The target is ribonuclease P protein component 2 from a Candidatus Woesearchaeota archaeon.

Target sequence: MKAKKIIKPLIPSLLPRKRYIAFEILSEKQITDFKAINQAILASFNRFAGDYGAAQAQPIIVKNKWDPAVQKGIICINHKWTDHMKASLALVKEIKNKKVTIRSLIVSGMINKACKAM

Starting minibinder sequence: GEEEEEEEEEEEEEEEEEEEEEEEMSKKIFLLALIELIELIEDAVKNNSSPIKIRYLMEDAREIIGILLSFAQ

Predicted complex (target, then binder):
């Protein structure tokens, strides 16, 4: 038997749990421009999640973890939105007119664990 | 009383409706992603993309299908 349900107050900012997604960009020509990578990934996410999803998910591509030599990086995002981000990464087809494929490598609650998968 | 029972039933119905709407919206988002991924696979085949790129796109499609199947449980 269920206890009576109450309306949940939604205060997502109190203790938001974050996840770290390690990703890899596969392309024939290297793409070292972090700004272009950041714009492409966030645009893909915003197209799917809209303004509401972007506000809730708070996705951040972590600049100091971007490694242009191997084209791998880390995204920090609200834990409820990791699958949406993985789908958004899969849908990116080009960056600066260069064809790309972006792969998700690992999702972890600990940034150090995600960085080891890079 | 009778009025209290009606209020509790309305609150439960509203919570169930909200939960169904959130699940249905999530299904729609991932269905749209799957449709677009199929288009990307078709484009990759049409443009003679490498087999590795096509495989990765298909793996992504399988992952999205798995997410959609999780809503069936």
């Amino acid at each position: 038997m269920k206890a009576k349900k109450i309306i949940k107050p939604l205060i997502p900012s109190l203790l938001p749990r974050k996840r770290y997604i390690a990703f890899e960009i596969l392309s024939e020509k290297q793409i070292t421009d972090f700004k272009a990578i950041n714009q492409a990934i966030l645009a893909s996410f915003n197209r799917f999640a809209g303004d509401y999803g972007a506000a809730q998910a708070q996705p951040i591509i972590v600049k100091n973890k971007w490694d242009p030599a191997v084209q791998k990086g880390i995204i920090c995002i609200n834990h409820k939105w990791t699958d949406h981000m993985k789908a958004s990464l899969a849908l990116v087809k080009e960056i600066k007119n260069k064809k790309v494929t972006i792969r998700s490598l690992i999702v972890s609650g600990m940034i150090n664990k995600a960085c080891k998968a890079m | 009383g009778e009025e209290e029972e009606e209020e509790e039933e309305e609150e439960e119905e509203e919570e169930e409706e909200e939960e169904e709407e959130e699940e249905e919206m999530s299904k729609k988002i991932f269905l749209l992603a799957l449709i677009e991924l199929i288009e990307l696979i078709e484009d990759a085949v049409k443009n003679n993309s490498s087999p590795i790129k096509i495989r990765y796109l298909m793996e992504d499609a399988r992952e999205i299908i798995g997410i959609l199947l999780s809503f069936a449980q």

Every structure and every change in binding described here comes from prediction, not measurement.

## Position 56

Is changing the binder's tyrosine 56 to glutamine a good idea or a bad one? A bad one: predicted binding drops, and the starting design remains the baseline. Tyr56, on helix 2, rests against the target's Leu26, Thr101 and Arg103. With glutamine, the binder has no reliable placement, perhaps because the broad ring is missing.

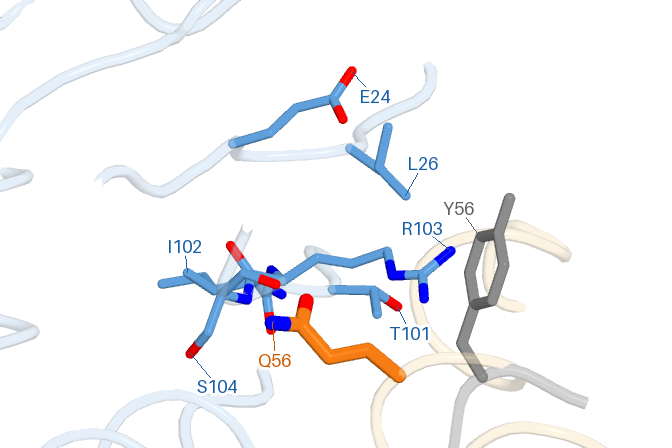
Tyrosine 56 (gray) to glutamine (orange), overlaid on the earlier pose, with target residues including Leu26, Thr101 and Arg103 in blue. Each close-up shows one of several predicted models, with close polar atoms joined by dashes; a bond that most other predictions lack is treated as absent in the text.

## Position 30

Does phenylalanine 30 to tyrosine disrupt the binder's association with the target? Yes, predicted association weakens. Phe30, on helix 1, lies against the target's Asp83, His84 and Ala87. Tyrosine adds only a hydroxyl, yet the docking becomes uncertain, suggesting little tolerance for that polar tip.

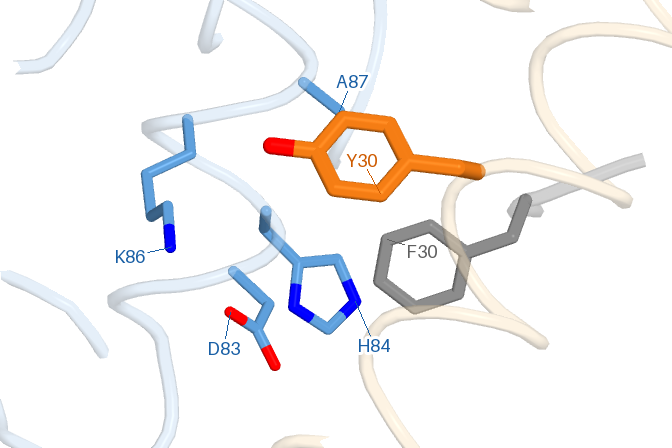
Phenylalanine 30 to tyrosine, beside target Asp83, His84 and Ala87.

## Position 15

If the binder carried glutamate 15 to methionine, would it bind more strongly? No, predicted binding stays about the same, and the substitution is dropped. Neither side chain makes lasting contact with the target from this part of helix 1, although the binder's pose shifts.

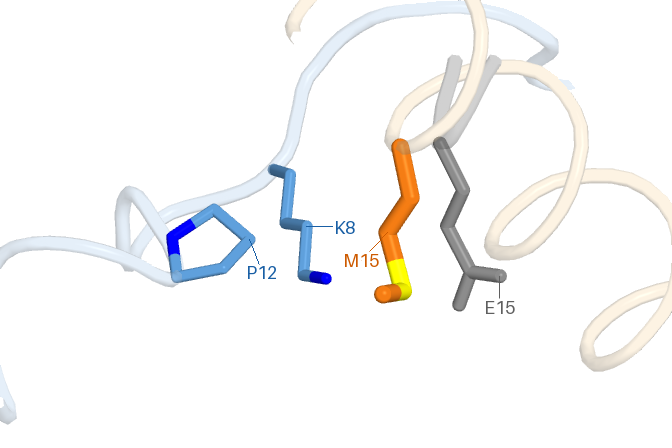
Glutamate 15 to methionine, with the old binder overlaid on the new pose and target Lys8 and Pro12 shown.

## Positions 26 and 49

What happens to binding with serine 26 to aspartate and serine 49 to glutamate? It is predicted to increase, and this variant becomes the baseline. Neither serine has a steady partner on the target. Now Asp26, on helix 1, hydrogen-bonds to target His84, while Glu49, in a loop, forms a salt bridge with target Lys99. Both carboxylates plausibly help, but their contributions cannot be separated.

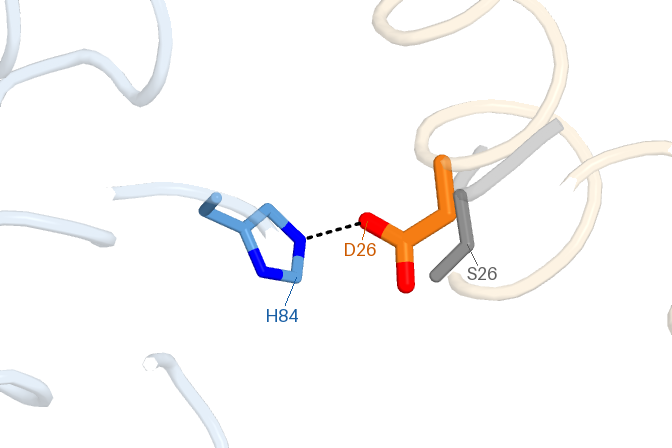
Serine 26 to aspartate, beside target His84.

## Position 30

If only variants that improve binding are worth making, does phenylalanine 30 to leucine qualify? It doesn't; predicted binding falls sharply. In this baseline, Phe30 touches the target's Phe48, Asp83, His84 and Ala87. Leucine yields no dependable pose, so hydrophobicity alone seems unable to replace the flat ring.

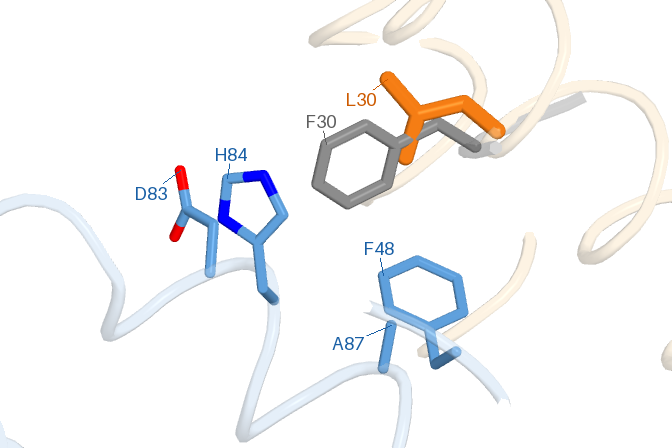
Phenylalanine 30 to leucine, overlaid on the earlier pose near target Phe48, Asp83, His84 and Ala87.

## Position 60

Aspartate 60 to methionine: good or bad for binding? Good: predicted affinity rises, and the substitution joins the baseline. On helix 2, Asp60 touches target Ala90, whereas Met60 also reaches target Lys86. A long nonpolar chain probably suits alanine's methyl and lysine's hydrocarbon stem better than a carboxylate does.

The binder also shifts, which may contribute. Its Lys53 meets target Thr101, and its Tyr56 leaves target Leu26 and hydrogen-bonds to the backbone of target Ser104. Binder Phe30 loses touch with target Ala87, and binder Glu59 gives up its salt bridge to target Arg103.

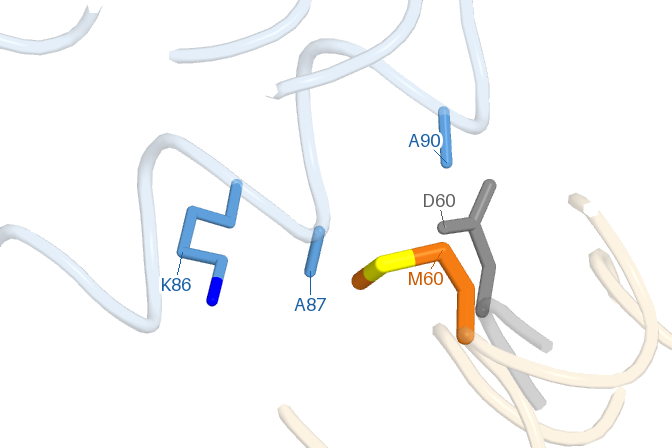
Aspartate 60 to methionine, beside target Lys86, Ala87 and Ala90.

## Position 36

Does glutamate 36 to asparagine disrupt association? Yes, severely, according to the prediction. Glu36, on helix 1, forms a salt bridge with target Arg47 and leans on target Leu91. The shorter, neutral asparagine touches the target's Phe48 and Leu91 but loses the charge pair, the likely cause. A new hydrogen bond from binder Tyr56 to target Ser104 does not compensate.

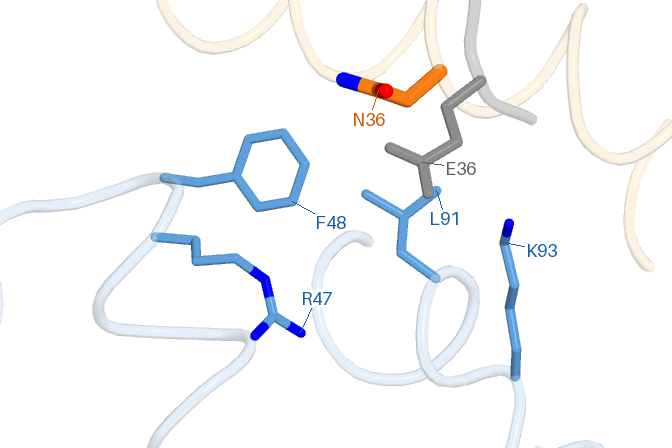
Glutamate 36 to asparagine, beside target Arg47, Phe48 and Leu91.

## Position 30

Would phenylalanine 30 to glutamine strengthen binding? No, it is predicted to weaken greatly. The baseline's ring sits against the target's Asp83 and His84, while the variant cannot be placed with confidence. Although those neighbours are polar, a flexible amide appears to be a poor substitute.

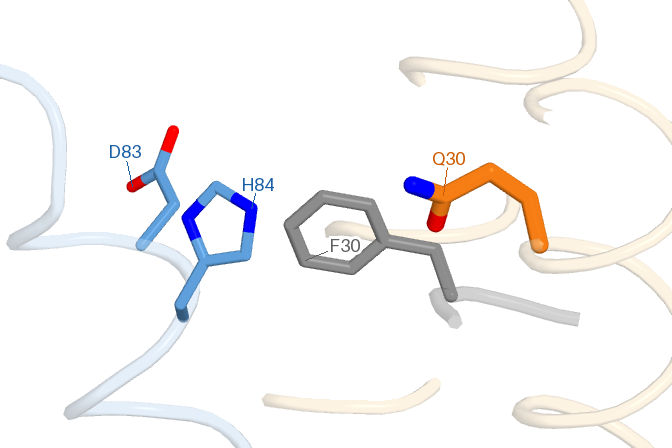
Phenylalanine 30 to glutamine, overlaid on the earlier pose near target Asp83 and His84.

## Position 30

Suppose the substitution is phenylalanine 30 to asparagine: what happens to binding? Computed binding decreases steeply, and no trustworthy pose emerges. Asparagine is polar and even shorter than glutamine, so it probably cannot cover target Asp83 and His84 as the ring does.

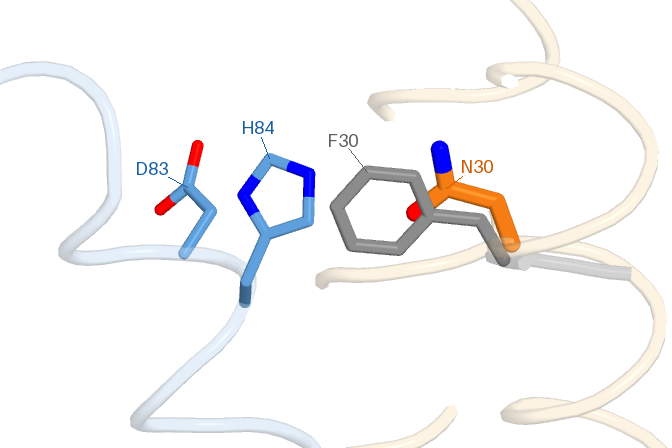
Phenylalanine 30 to asparagine, overlaid on the earlier pose near target Asp83 and His84.

## Positions 22 and 36

On a budget limited to stronger binders, does glutamate 22 to serine with glutamate 36 to tyrosine qualify? It doesn't; predicted binding goes far down, and the docking is unresolved. On helix 1, Glu22 only grazes target Tyr52, whereas Glu36 pairs with target Arg47. Losing that salt bridge is a plausible cause, as with asparagine, but neither substitution is tested alone.

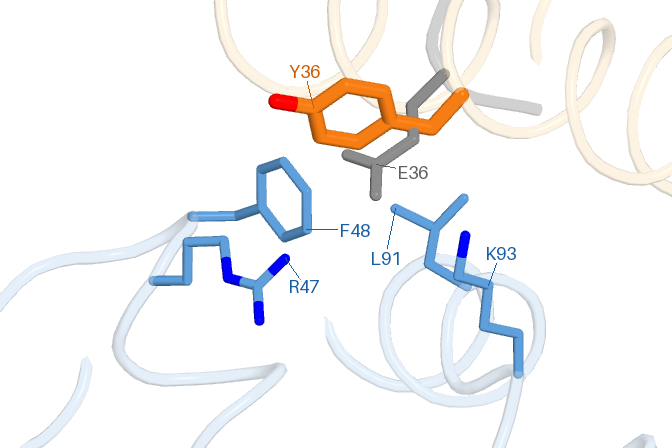
Glutamate 36 to tyrosine, beside target Arg47, Phe48 and Leu91.

## Position 33

Is alanine 33 to methionine a good idea or a bad one? A good one: modelled affinity rises, making this the new baseline. From helix 1, Ala33 scarcely reaches the target's Phe48, Ala87 and Leu91. Methionine settles against these and target His84, apparently filling a mostly hydrophobic gap. Along the same helix, binder Met25 now meets target Tyr52, and binder Leu32 and Glu36 meet target Phe48.

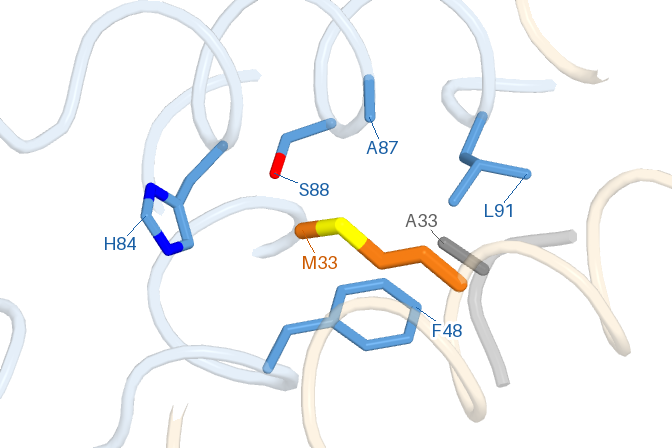
Alanine 33 to methionine, beside target Phe48, His84, Ala87 and Leu91.

## Position 56

Is association disrupted by tyrosine 56 to glutamate? Yes, predicted association is much weaker. Tyr56 lies along target Arg103 and hydrogen-bonds to the backbone of target Ser104. Glutamate could in principle pair with the arginine, but no credible pose appears, suggesting that charge cannot replace the ring and hydroxyl.

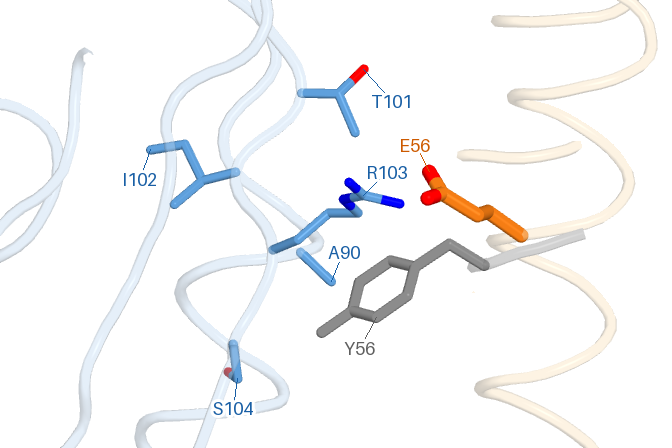
Tyrosine 56 to glutamate, overlaid on the earlier pose near target Arg103 and Ser104.

## Positions 30 and 32

If the binder carried phenylalanine 30 to leucine and leucine 32 to isoleucine, would it hold more tightly? No, binding is expected to weaken. Ile32 keeps Leu32's contact with target Phe48, but Leu30 retains only target His84, losing Asp83. Binder Asp26 also loses its hydrogen bond to that histidine, though binder Met33 gains target Ser88. The earlier leucine variant points to position 30 as the likelier cause.

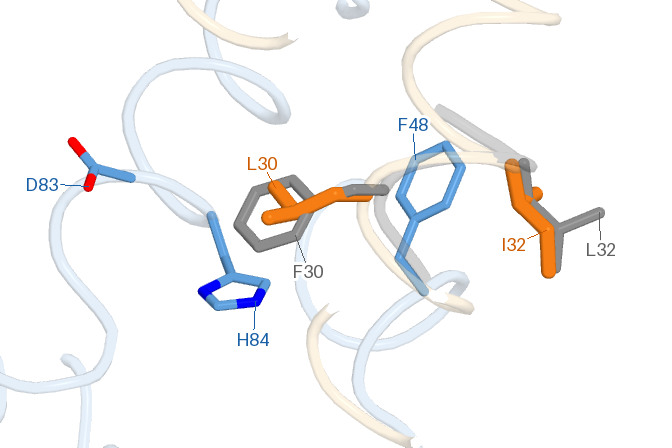
Phenylalanine 30 to leucine and leucine 32 to isoleucine, beside target Phe48, Asp83 and His84.

## Position 40

What does leucine 40 to arginine do to binding? Predicted binding stays put, so the baseline keeps leucine. Both helix 1 side chains touch the target's Leu91 and Lys93. Arginine adds hydrogen bonds to target Thr101 and the backbone of target Val100, while binder Lys53 reaches target Leu26. The contacts alone do not explain why this brings no gain.

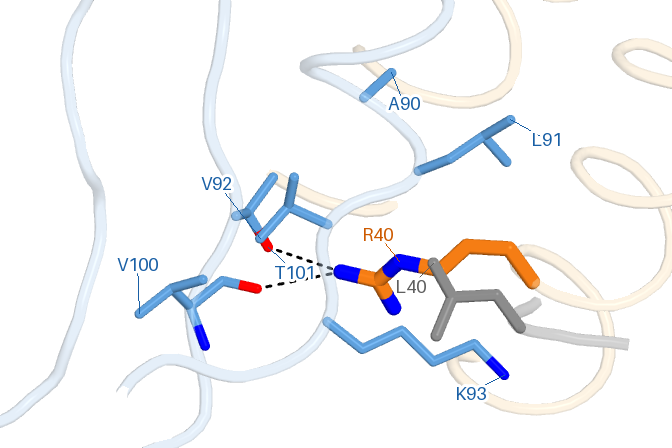
Leucine 40 to arginine, beside target Leu91, Lys93, Val100 and Thr101.

## Positions 30 and 40

Does phenylalanine 30 to histidine with leucine 40 to isoleucine qualify as an improvement? It doesn't; computed binding plunges, and the binder's placement is uncertain. Histidine offers target Asp83 and His84 a smaller, more polar ring, and isoleucine's branching may fit target Leu91 and Lys93 less well. Either or both could be responsible.

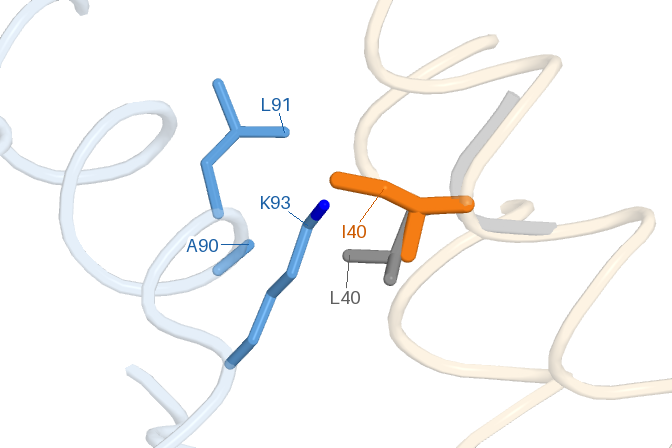
Leucine 40 to isoleucine, overlaid on the earlier pose near target Ala90, Leu91 and Lys93.

## Position 56

Tyrosine 56 to methionine: good idea or bad? Bad; predicted binding drops a long way. The binder shifts, and methionine touches the target's Ala90, Thr101 and Arg103 but lacks tyrosine's hydrogen bond to the target's Ser104 backbone. Nonpolar contact alone seems insufficient here.

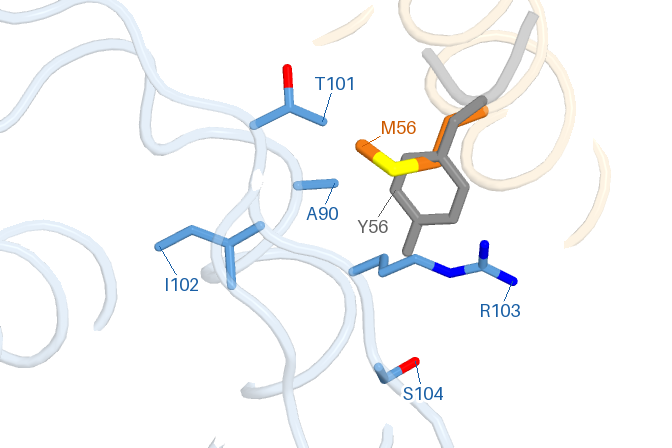
Tyrosine 56 to methionine, beside target Ala90, Thr101, Arg103 and Ser104.

## Position 29

Does isoleucine 29 to phenylalanine disrupt association? Yes, the predicted loss is large. Ile29, on helix 1, contacts the target's Phe48 and His84. Phenylalanine keeps both and adds target Ala49 and Trp81, but binder Leu57 loses target Ala90. The bulkier ring may disturb how helix 2 sits.

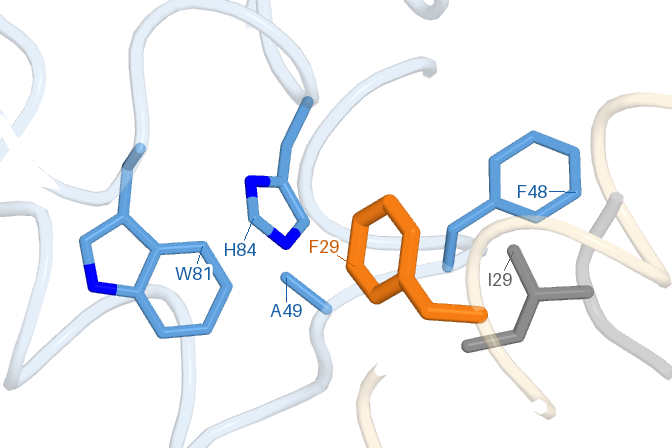
Isoleucine 29 to phenylalanine, beside target Phe48, Ala49, Trp81 and His84.

## Positions 26 and 63

Would aspartate 26 to glutamine with glutamate 63 to glutamine make binding stronger? No, predicted binding is about the same, and neither is kept. Gln26 trades the hydrogen bond to target His84 for contact with that residue and target Trp81. On helix 2, Gln63 only brushes target Lys86, losing a salt bridge but also removing a negative charge near target Asp83. Gains and losses may cancel.

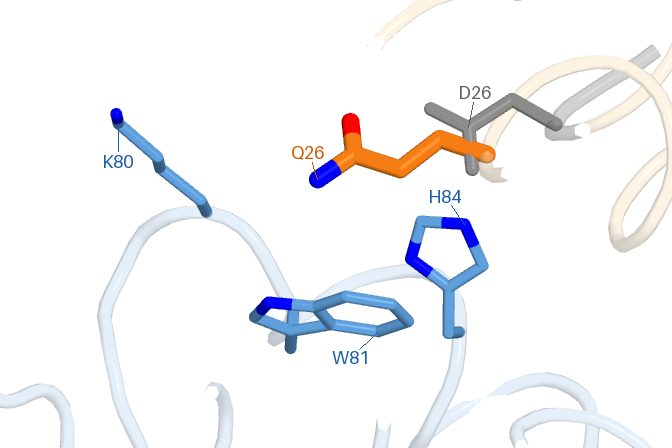
Aspartate 26 to glutamine, beside target Lys80, Trp81 and His84.

## The resulting design

The best design combines serine 26 to aspartate, alanine 33 to methionine, serine 49 to glutamate and aspartate 60 to methionine. It is predicted to bind far better than the start, with a confidently modelled interface.

Final sequence: GEEEEEEEEEEEEEEEEEEEEEEEMDKKIFLLMLIELIELIEDAVKNNESPIKIRYLMEMAREIIGILLSFAQ

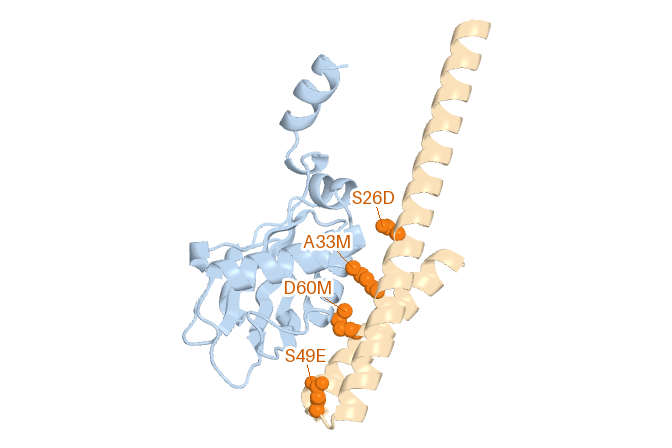
The final complex, with the target pale blue, the binder pale orange and the substituted side chains as orange spheres.

The predictions favor long nonpolar side chains facing the target helix that runs from Asp83 to Leu91: methionine at binder position 60, and at 33, where it also reaches target Phe48. They favor keeping the binder's Phe30 against target Asp83 and His84, its Tyr56 at target Arg103 and Ser104, and its acidic Glu36 opposite target Arg47. Binder Asp26 and Glu49 help as a pair, although the Glu49 salt bridge is not among the final contacts.

They argue against smaller or more polar side chains at binder position 30, removing the ring at 56, neutralizing 36 and placing a bulky ring at 29. Position 40 accepts leucine or arginine, but extra contacts there, as at 29, do not by themselves improve predicted binding.